Mutating a minibinder against a bacterial cyclase family protein

A surface made largely of β-strands asks two things of a binder: partners for its exposed backbone groups, and cover for its nonpolar side chains that leaves nearby charges satisfied. The target here, a bacterial cyclase family protein, posed that problem to a 67-residue minibinder. Every structure and binding outcome below came from prediction, with nothing measured experimentally.

Target sequence: MLNRAVILDVARQIAGGKPDPLPPGFEVTGAHLDATAKAQGVEVKPGDSLLIRTGWGQYFSTDNAKFLGEQSPGPGQDAARWIIDHKVRLAGDDTATFEKRPAAYGKELFSVHMMLLADSGIYIMENANLEPVGDAKVGVALLVVTPLKIEGATGSALRVLALA

Starting binder sequence: MIEAEITVPAIQNIYEDGENIADAIEKYFKENGVLVDELSGSPDPDPEDLFDFPKPVNGYYVFKIKL

Folding the sequences together gives this model.
Amino acid sequence: MLNRAVILDVARQIAGGKPDPLPPGFEVTGAHLDATAKAQGVEVKPGDSLLIRTGWGQYFSTDNAKFLGEQSPGPGQDAARWIIDHKVRLAGDDTATFEKRPAAYGKELFSVHMMLLADSGIYIMENANLEPVGDAKVGVALLVVTPLKIEGATGSALRVLALA
Amino acid sequence: MIEAEITVPAIQNIYEDGENIADAIEKYFKENGVLVDELSGSPDPDPEDLFDFPKPVNGYYVFKIKL
Repeated sequence: MLNRAVILDVARQIAGGKPDPLPPGFEVTGAHLDATAKAQGVEVKPGDSLLIRTGWGQYFSTDNAKFLGEQSPGPGQDAARWIIDHKVRLAGDDTATFEKRPAAYGKELFSVHMMLLADSGIYIMENANLEPVGDAKVGVALLVVTPLKIEGATGSALRVLALA
Repeated sequence: MIEAEITVPAIQNIYEDGENIADAIEKYFKENGVLVDELSGSPDPDPEDLFDFPKPVNGYYVFKIKL
């Protein structure tokens, strides 16, 4: 896949320009996505890929137990509706689960996965390293997704490049 | 603005072709001073439908890219 990607640095928007991660359990909403896109001077167009920087990716190397913990920030159902309404092709972030953990009170576990994958046919990308593009303040990139050969591996292995 | 035409030999093994495509694109844009970042993301589900590369012509993929 070669596709236009919009990178929305929600963590930087909330932190007043600092690269600091979103707080544990922070729900990214459609209003956060709108405010971040406006602040960055970018627009999410039909067929775009969307990458949300939560800053949680900083913990991947420094505190892996926290990174994998049950309190990662991310989209909830409101943001999932926003993603669907903008006709996003692929939505990704820098967390292990994409969607906010824990699930909102009275909501099903992985309800954002169901809304995007099962109901809308939108691909989800998890574990994206968004710190280099975040530090460079990249708002728009070309996303390149190719198969990766891994001996003895199970599941999907991909090579993912951002060109900016 | 950079306009690139990148040609890659097609072996028709989607994994070897995919790796060669990514290597050629990365090399070209790095050599031309473009930021190239590897995101290391994991799509869900397995994204065979994302491998919508152009059909090879005379044993080569041809990528026309504008940044």

At the start, the binder's first helix lay against target Thr146, Pro147, Arg159 and Leu163. Its second strand formed backbone hydrogen bonds with the target, while the following loop and third strand reached the target's N-terminus. Each design made one mutation in the running best, initially this starting binder.

Changing Glu38 to Phe, in the binder's second strand, ranked far worse. Glutamate had formed a salt bridge with target Arg159 and rested against target Leu161. The mutant could not be placed reliably, so its contacts were unknown, but a bulky nonpolar ring was probably a poor neighbour for the arginine.

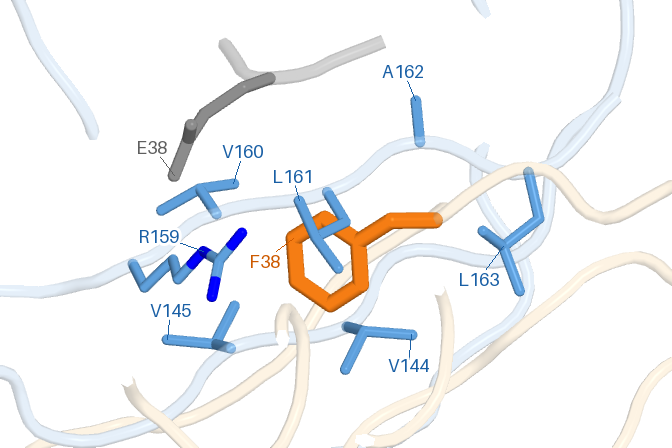
Glu38 to Phe is overlaid on the earlier pose near target Arg159 and Leu161, with the old side chain gray, the new one orange and target residues blue. Throughout, dashed lines are the polar contacts of just the one model drawn; a bond that most other predictions lack is treated as absent in the text.

Gly41 to Val, in the same strand, was predicted to be tolerated, with little change in rank. Valine settled against target Met125, Ala128, Leu158 and Val160, where glycine had made scant contact. The added nonpolar contact brought no evident benefit, and glycine stayed.

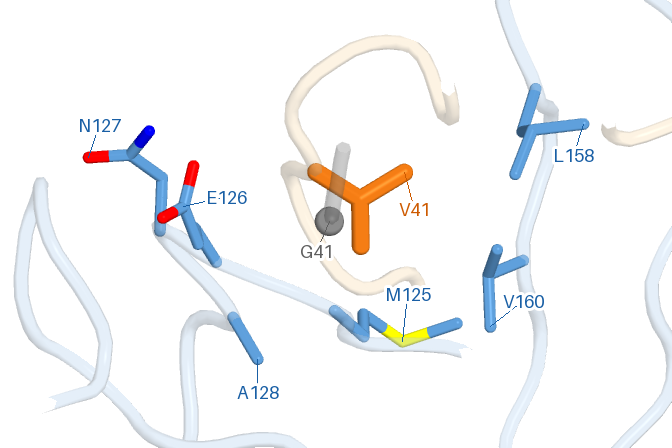
Gly41 to Val is shown with target Met125, Ala128, Leu158 and Val160.

In the binder's helix, Glu19 to Asp ranked about the same and was not kept. The shorter acid preserved the contact with target Leu148 and the salt bridge to target Arg159, adding a backbone hydrogen bond to that arginine. Either length appeared to serve.

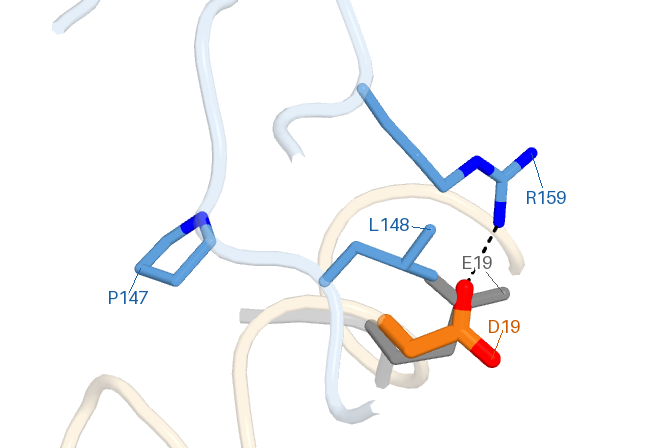
Glu19 to Asp is shown beside target Leu148 and Arg159.

Ser42 to Leu, in the second strand, ranked far higher and became the running best. The backbone hydrogen bond with target Glu126 persisted, while leucine added packing against target Asn127 and Ala157. Its larger side chain plausibly covered surface that serine had left open. Elsewhere, binder Pro43 also reached target Ala157, although binder Glu16 lost its salt bridge to target Lys149.

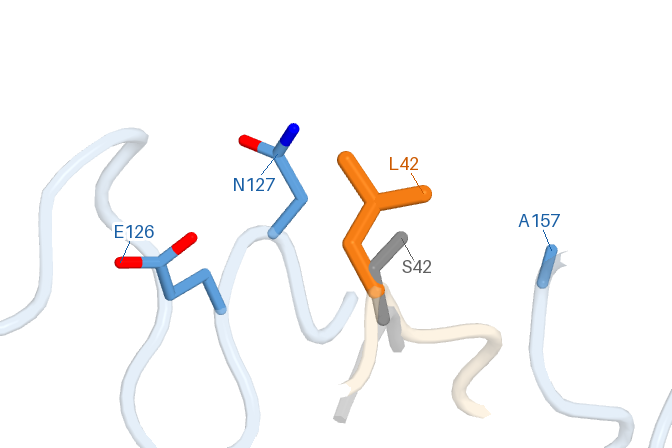
Ser42 to Leu is shown with target Glu126, Asn127 and Ala157.

In the loop after that strand, Pro45 to Ser ranked lower. Proline had leaned on target Tyr123, which serine only grazed. Proline offers a nonpolar ring and restricts the backbone, so the mutation may have cost both packing and loop rigidity.

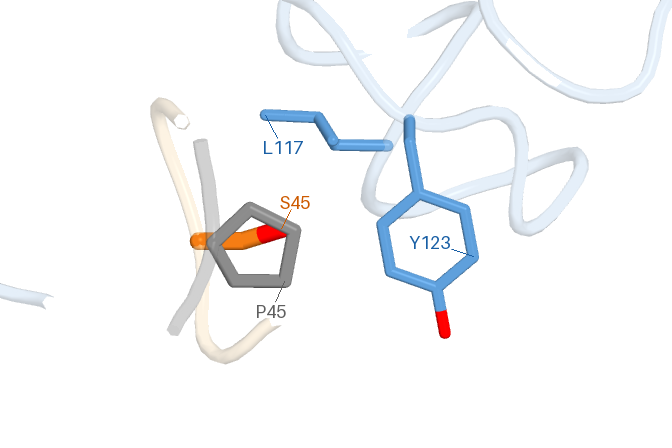
Pro45 to Ser is shown near target Leu117 and Tyr123.

Leu35 to Arg, at the beginning of the second strand, was predicted to be advantageous and joined Leu42 in the running best. Arginine retained the backbone hydrogen bond with target Ala164, added a hydrogen bond to the backbone of target Pro132, and lay against target Ala136. A long carbon stem with a polar tip seemed suited to reaching this target helix.

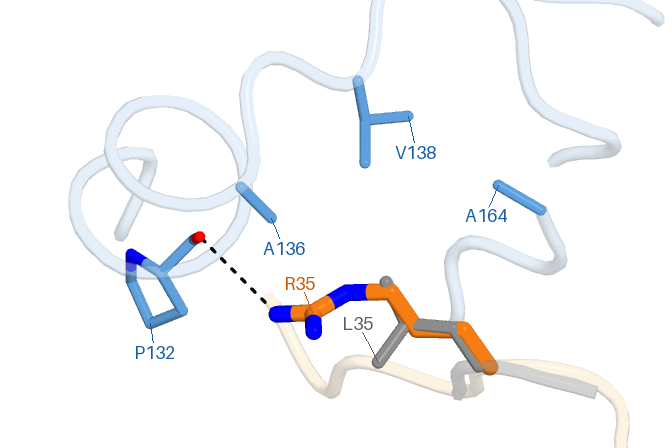
Leu35 to Arg is shown with target Pro132, Ala136 and Ala164.

The design changing Gly18 to Ile, in the helix, ranked far lower. Glycine had only brushed target Thr146. Isoleucine reached target Leu148, but binder Tyr15 lost contact with target Pro147 and Lys149, and binder Ile25 with target Val144. The added bulk may have disturbed how the helix sat.

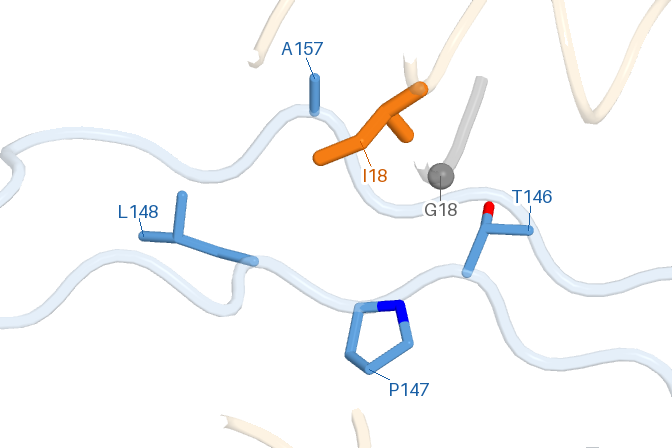
Gly18 to Ile is shown beside target Thr146, Pro147 and Leu148.

Further along the helix, Phe29 to Leu was predicted to be severely damaging. Both side chains touched target Leu163, yet binder Leu67 lost its own contact with that residue, and binder Glu26 left target Leu161. The aromatic ring perhaps supported the surrounding packing in a way leucine could not.

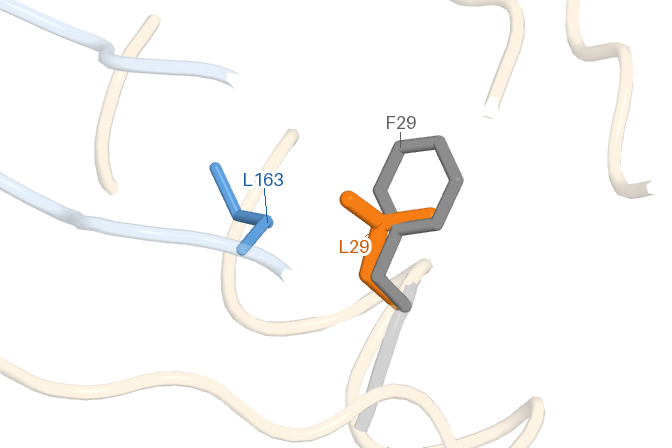
Phe29 to Leu is shown against target Leu163.

Ile65 to Ala, in the binder's third strand, ranked far worse. Isoleucine had rested on target Leu2, which alanine's methyl group scarcely reached, and binder Ile25 also lost contact with target Leu163. The smaller residue probably left a hydrophobic gap that polar contacts regained by the helix did not offset.

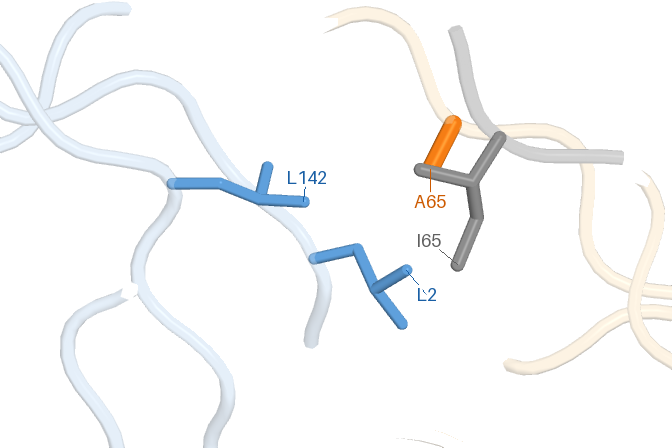
Ile65 to Ala is shown with target Leu2 and Leu142.

Back in the second strand, Leu39 to Phe ranked better and was carried forward with Arg35 and Leu42. Leucine had touched target Val133, Val160 and Ala162, whereas the ring lay against target Ala128, Leu130 and Val160. Backbone pairing survived with target Val160, though not with target Asn129. Phenylalanine seemed to fit this nonpolar patch more fully.

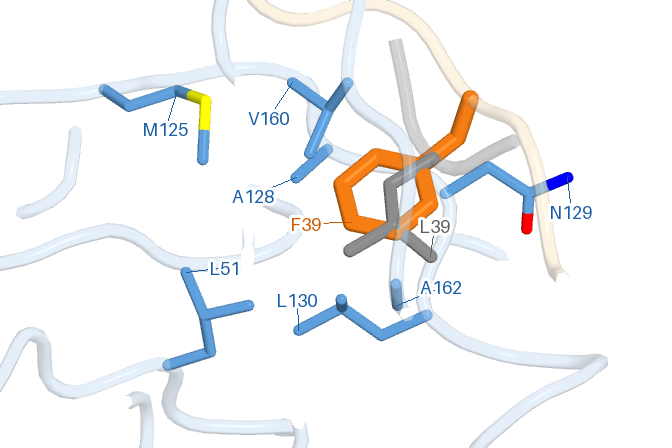
Leu39 to Phe is shown among target Ala128, Leu130, Val160 and Ala162.

Asp44 to Ala, at the end of that strand, left the rank essentially unchanged and was not adopted. Both residues touched target Leu117 and paired through the backbone with target Ile124. Neither interaction requires a carboxylate, which likely made the charge dispensable.

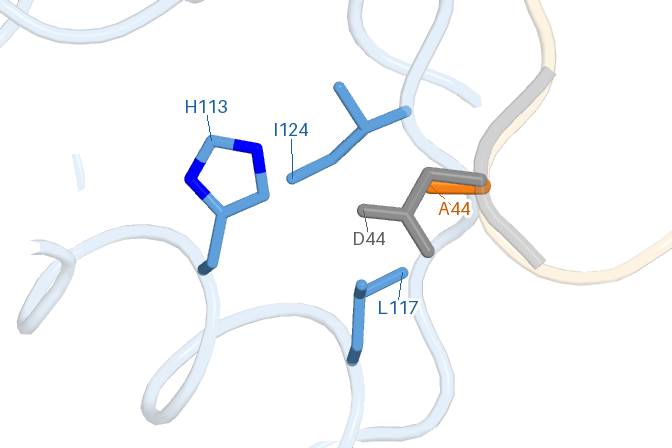
Asp44 to Ala is shown near target His113, Leu117 and Ile124.

At the neighbouring binder position, Pro43 to Leu ranked far lower. Proline had sat against target Ala157 and Leu158. Leucine kept the latter contact and gained a backbone hydrogen bond with target Ser156, but binder Pro45 and Pro47 came away from target Tyr123 and Pro147, respectively. Proline's constrained backbone may have helped position the following loop.

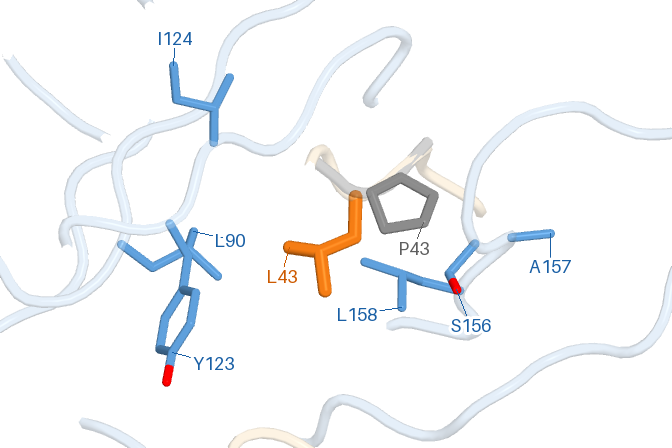
Pro43 to Leu is shown with target Ser156, Ala157 and Leu158.

Gly18 to Val, in the helix, was predicted to be highly damaging. Valine made fuller contact than glycine, meeting target Thr146 and Pro147, while binder Tyr15 lost target Leu148 and binder Pro47 lost target Pro147. Together with the isoleucine result, this suggested that the site had little room for a branched side chain.

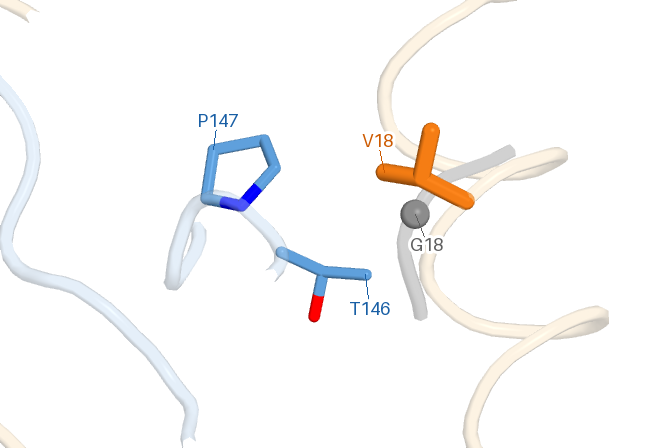
Gly18 to Val is shown beside target Thr146 and Pro147.

Changing Phe39 to Tyr, in the second strand, ranked far worse. Contacts with target Ala128 and Val160 remained, but packing on target Leu130 disappeared. Tyrosine adds only a hydroxyl, which gained no hydrogen bond here. Burying that polar group, or making room for it, was a plausible cost in a patch that had accepted leucine and phenylalanine.

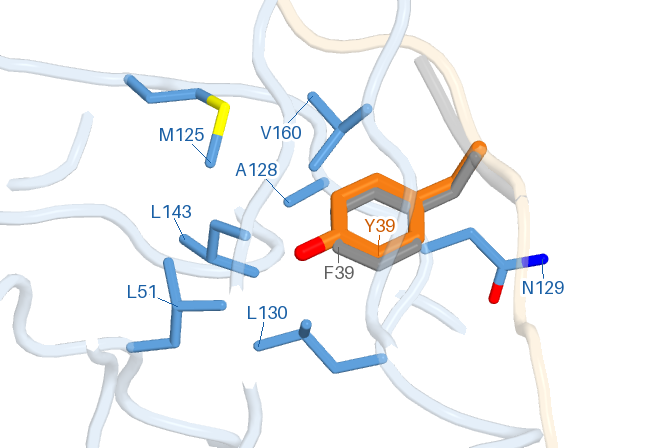
Phe39 to Tyr is shown among target Ala128, Leu130 and Val160.

Ile14 to Leu, in the helix, ranked level with the running best, so isoleucine remained. Both isomers rested on target Pro147, suggesting that this nonpolar contact was insensitive to where the side chain branched.

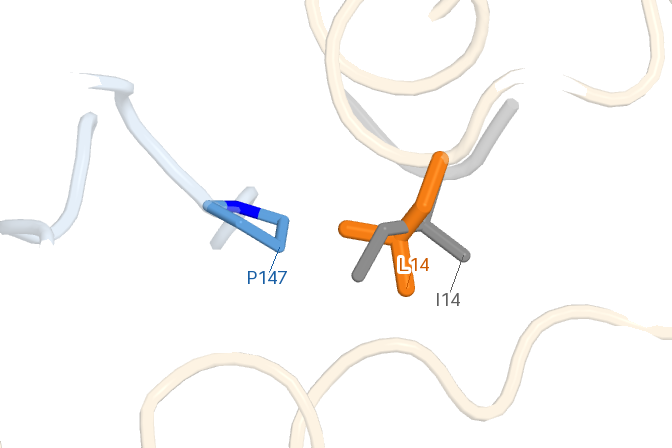
Ile14 to Leu is shown against target Pro147.

In the second strand, Glu38 to Gln was predicted to be tolerated, ranking about the same, and was not kept. A hydrogen bond replaced the salt bridge with target Arg159, and contact with target Leu161 persisted. Read alongside the phenylalanine result, this implied that a suitably sized polar partner mattered more than a negative charge.

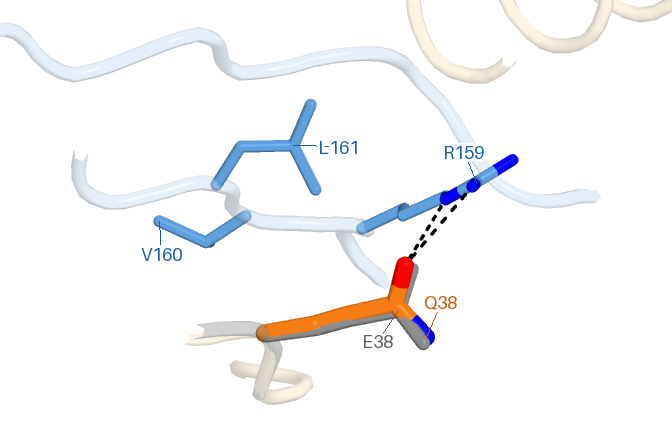
Glu38 to Gln is shown with target Arg159, Val160 and Leu161.

The best design overall combined Ser42 to Leu, Leu35 to Arg and Leu39 to Phe. It ranked far higher than the start, and its interface was predicted with confidence.

Final binder sequence: MIEAEITVPAIQNIYEDGENIADAIEKYFKENGVRVDEFSGLPDPDPEDLFDFPKPVNGYYVFKIKL

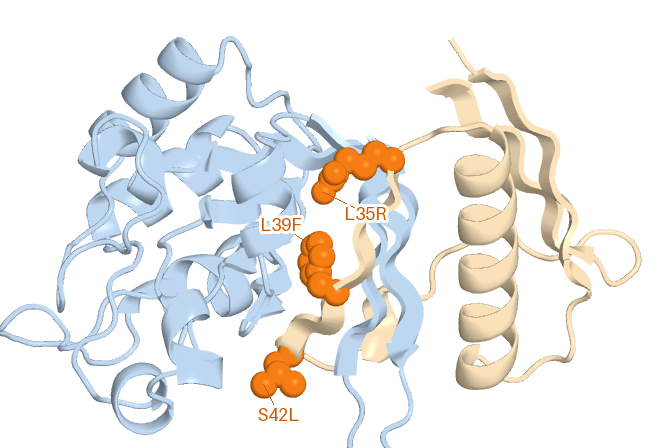
The whole final complex is shown with the target pale blue, the binder pale orange and the mutated side chains as orange spheres.

For this target, the predictions favored a binder strand paired through its backbone and fitted with well-matched side chains. On the binder, that meant leucine at 42 beside target Glu126 and Asn127, phenylalanine at 39 against target Leu130 and Val160, and arginine at 35 reaching target Ala136. Binder position 38 suited glutamate or glutamine as a partner for target Arg159, which also formed salt bridges with binder Asp23 and Glu26.

Around these binder positions, the predictions favored keeping tiny Gly18, rigid Pro43 and Pro45, and the large hydrophobic Phe29 and Ile65, while positions 14, 19, 41 and 44 accepted the alternatives tried. They argued against branched bulk at 18, a nonpolar ring at 38, a ring hydroxyl at 39, replacing either of those prolines, and shrinking the side chains that covered target Leu2 and Leu163.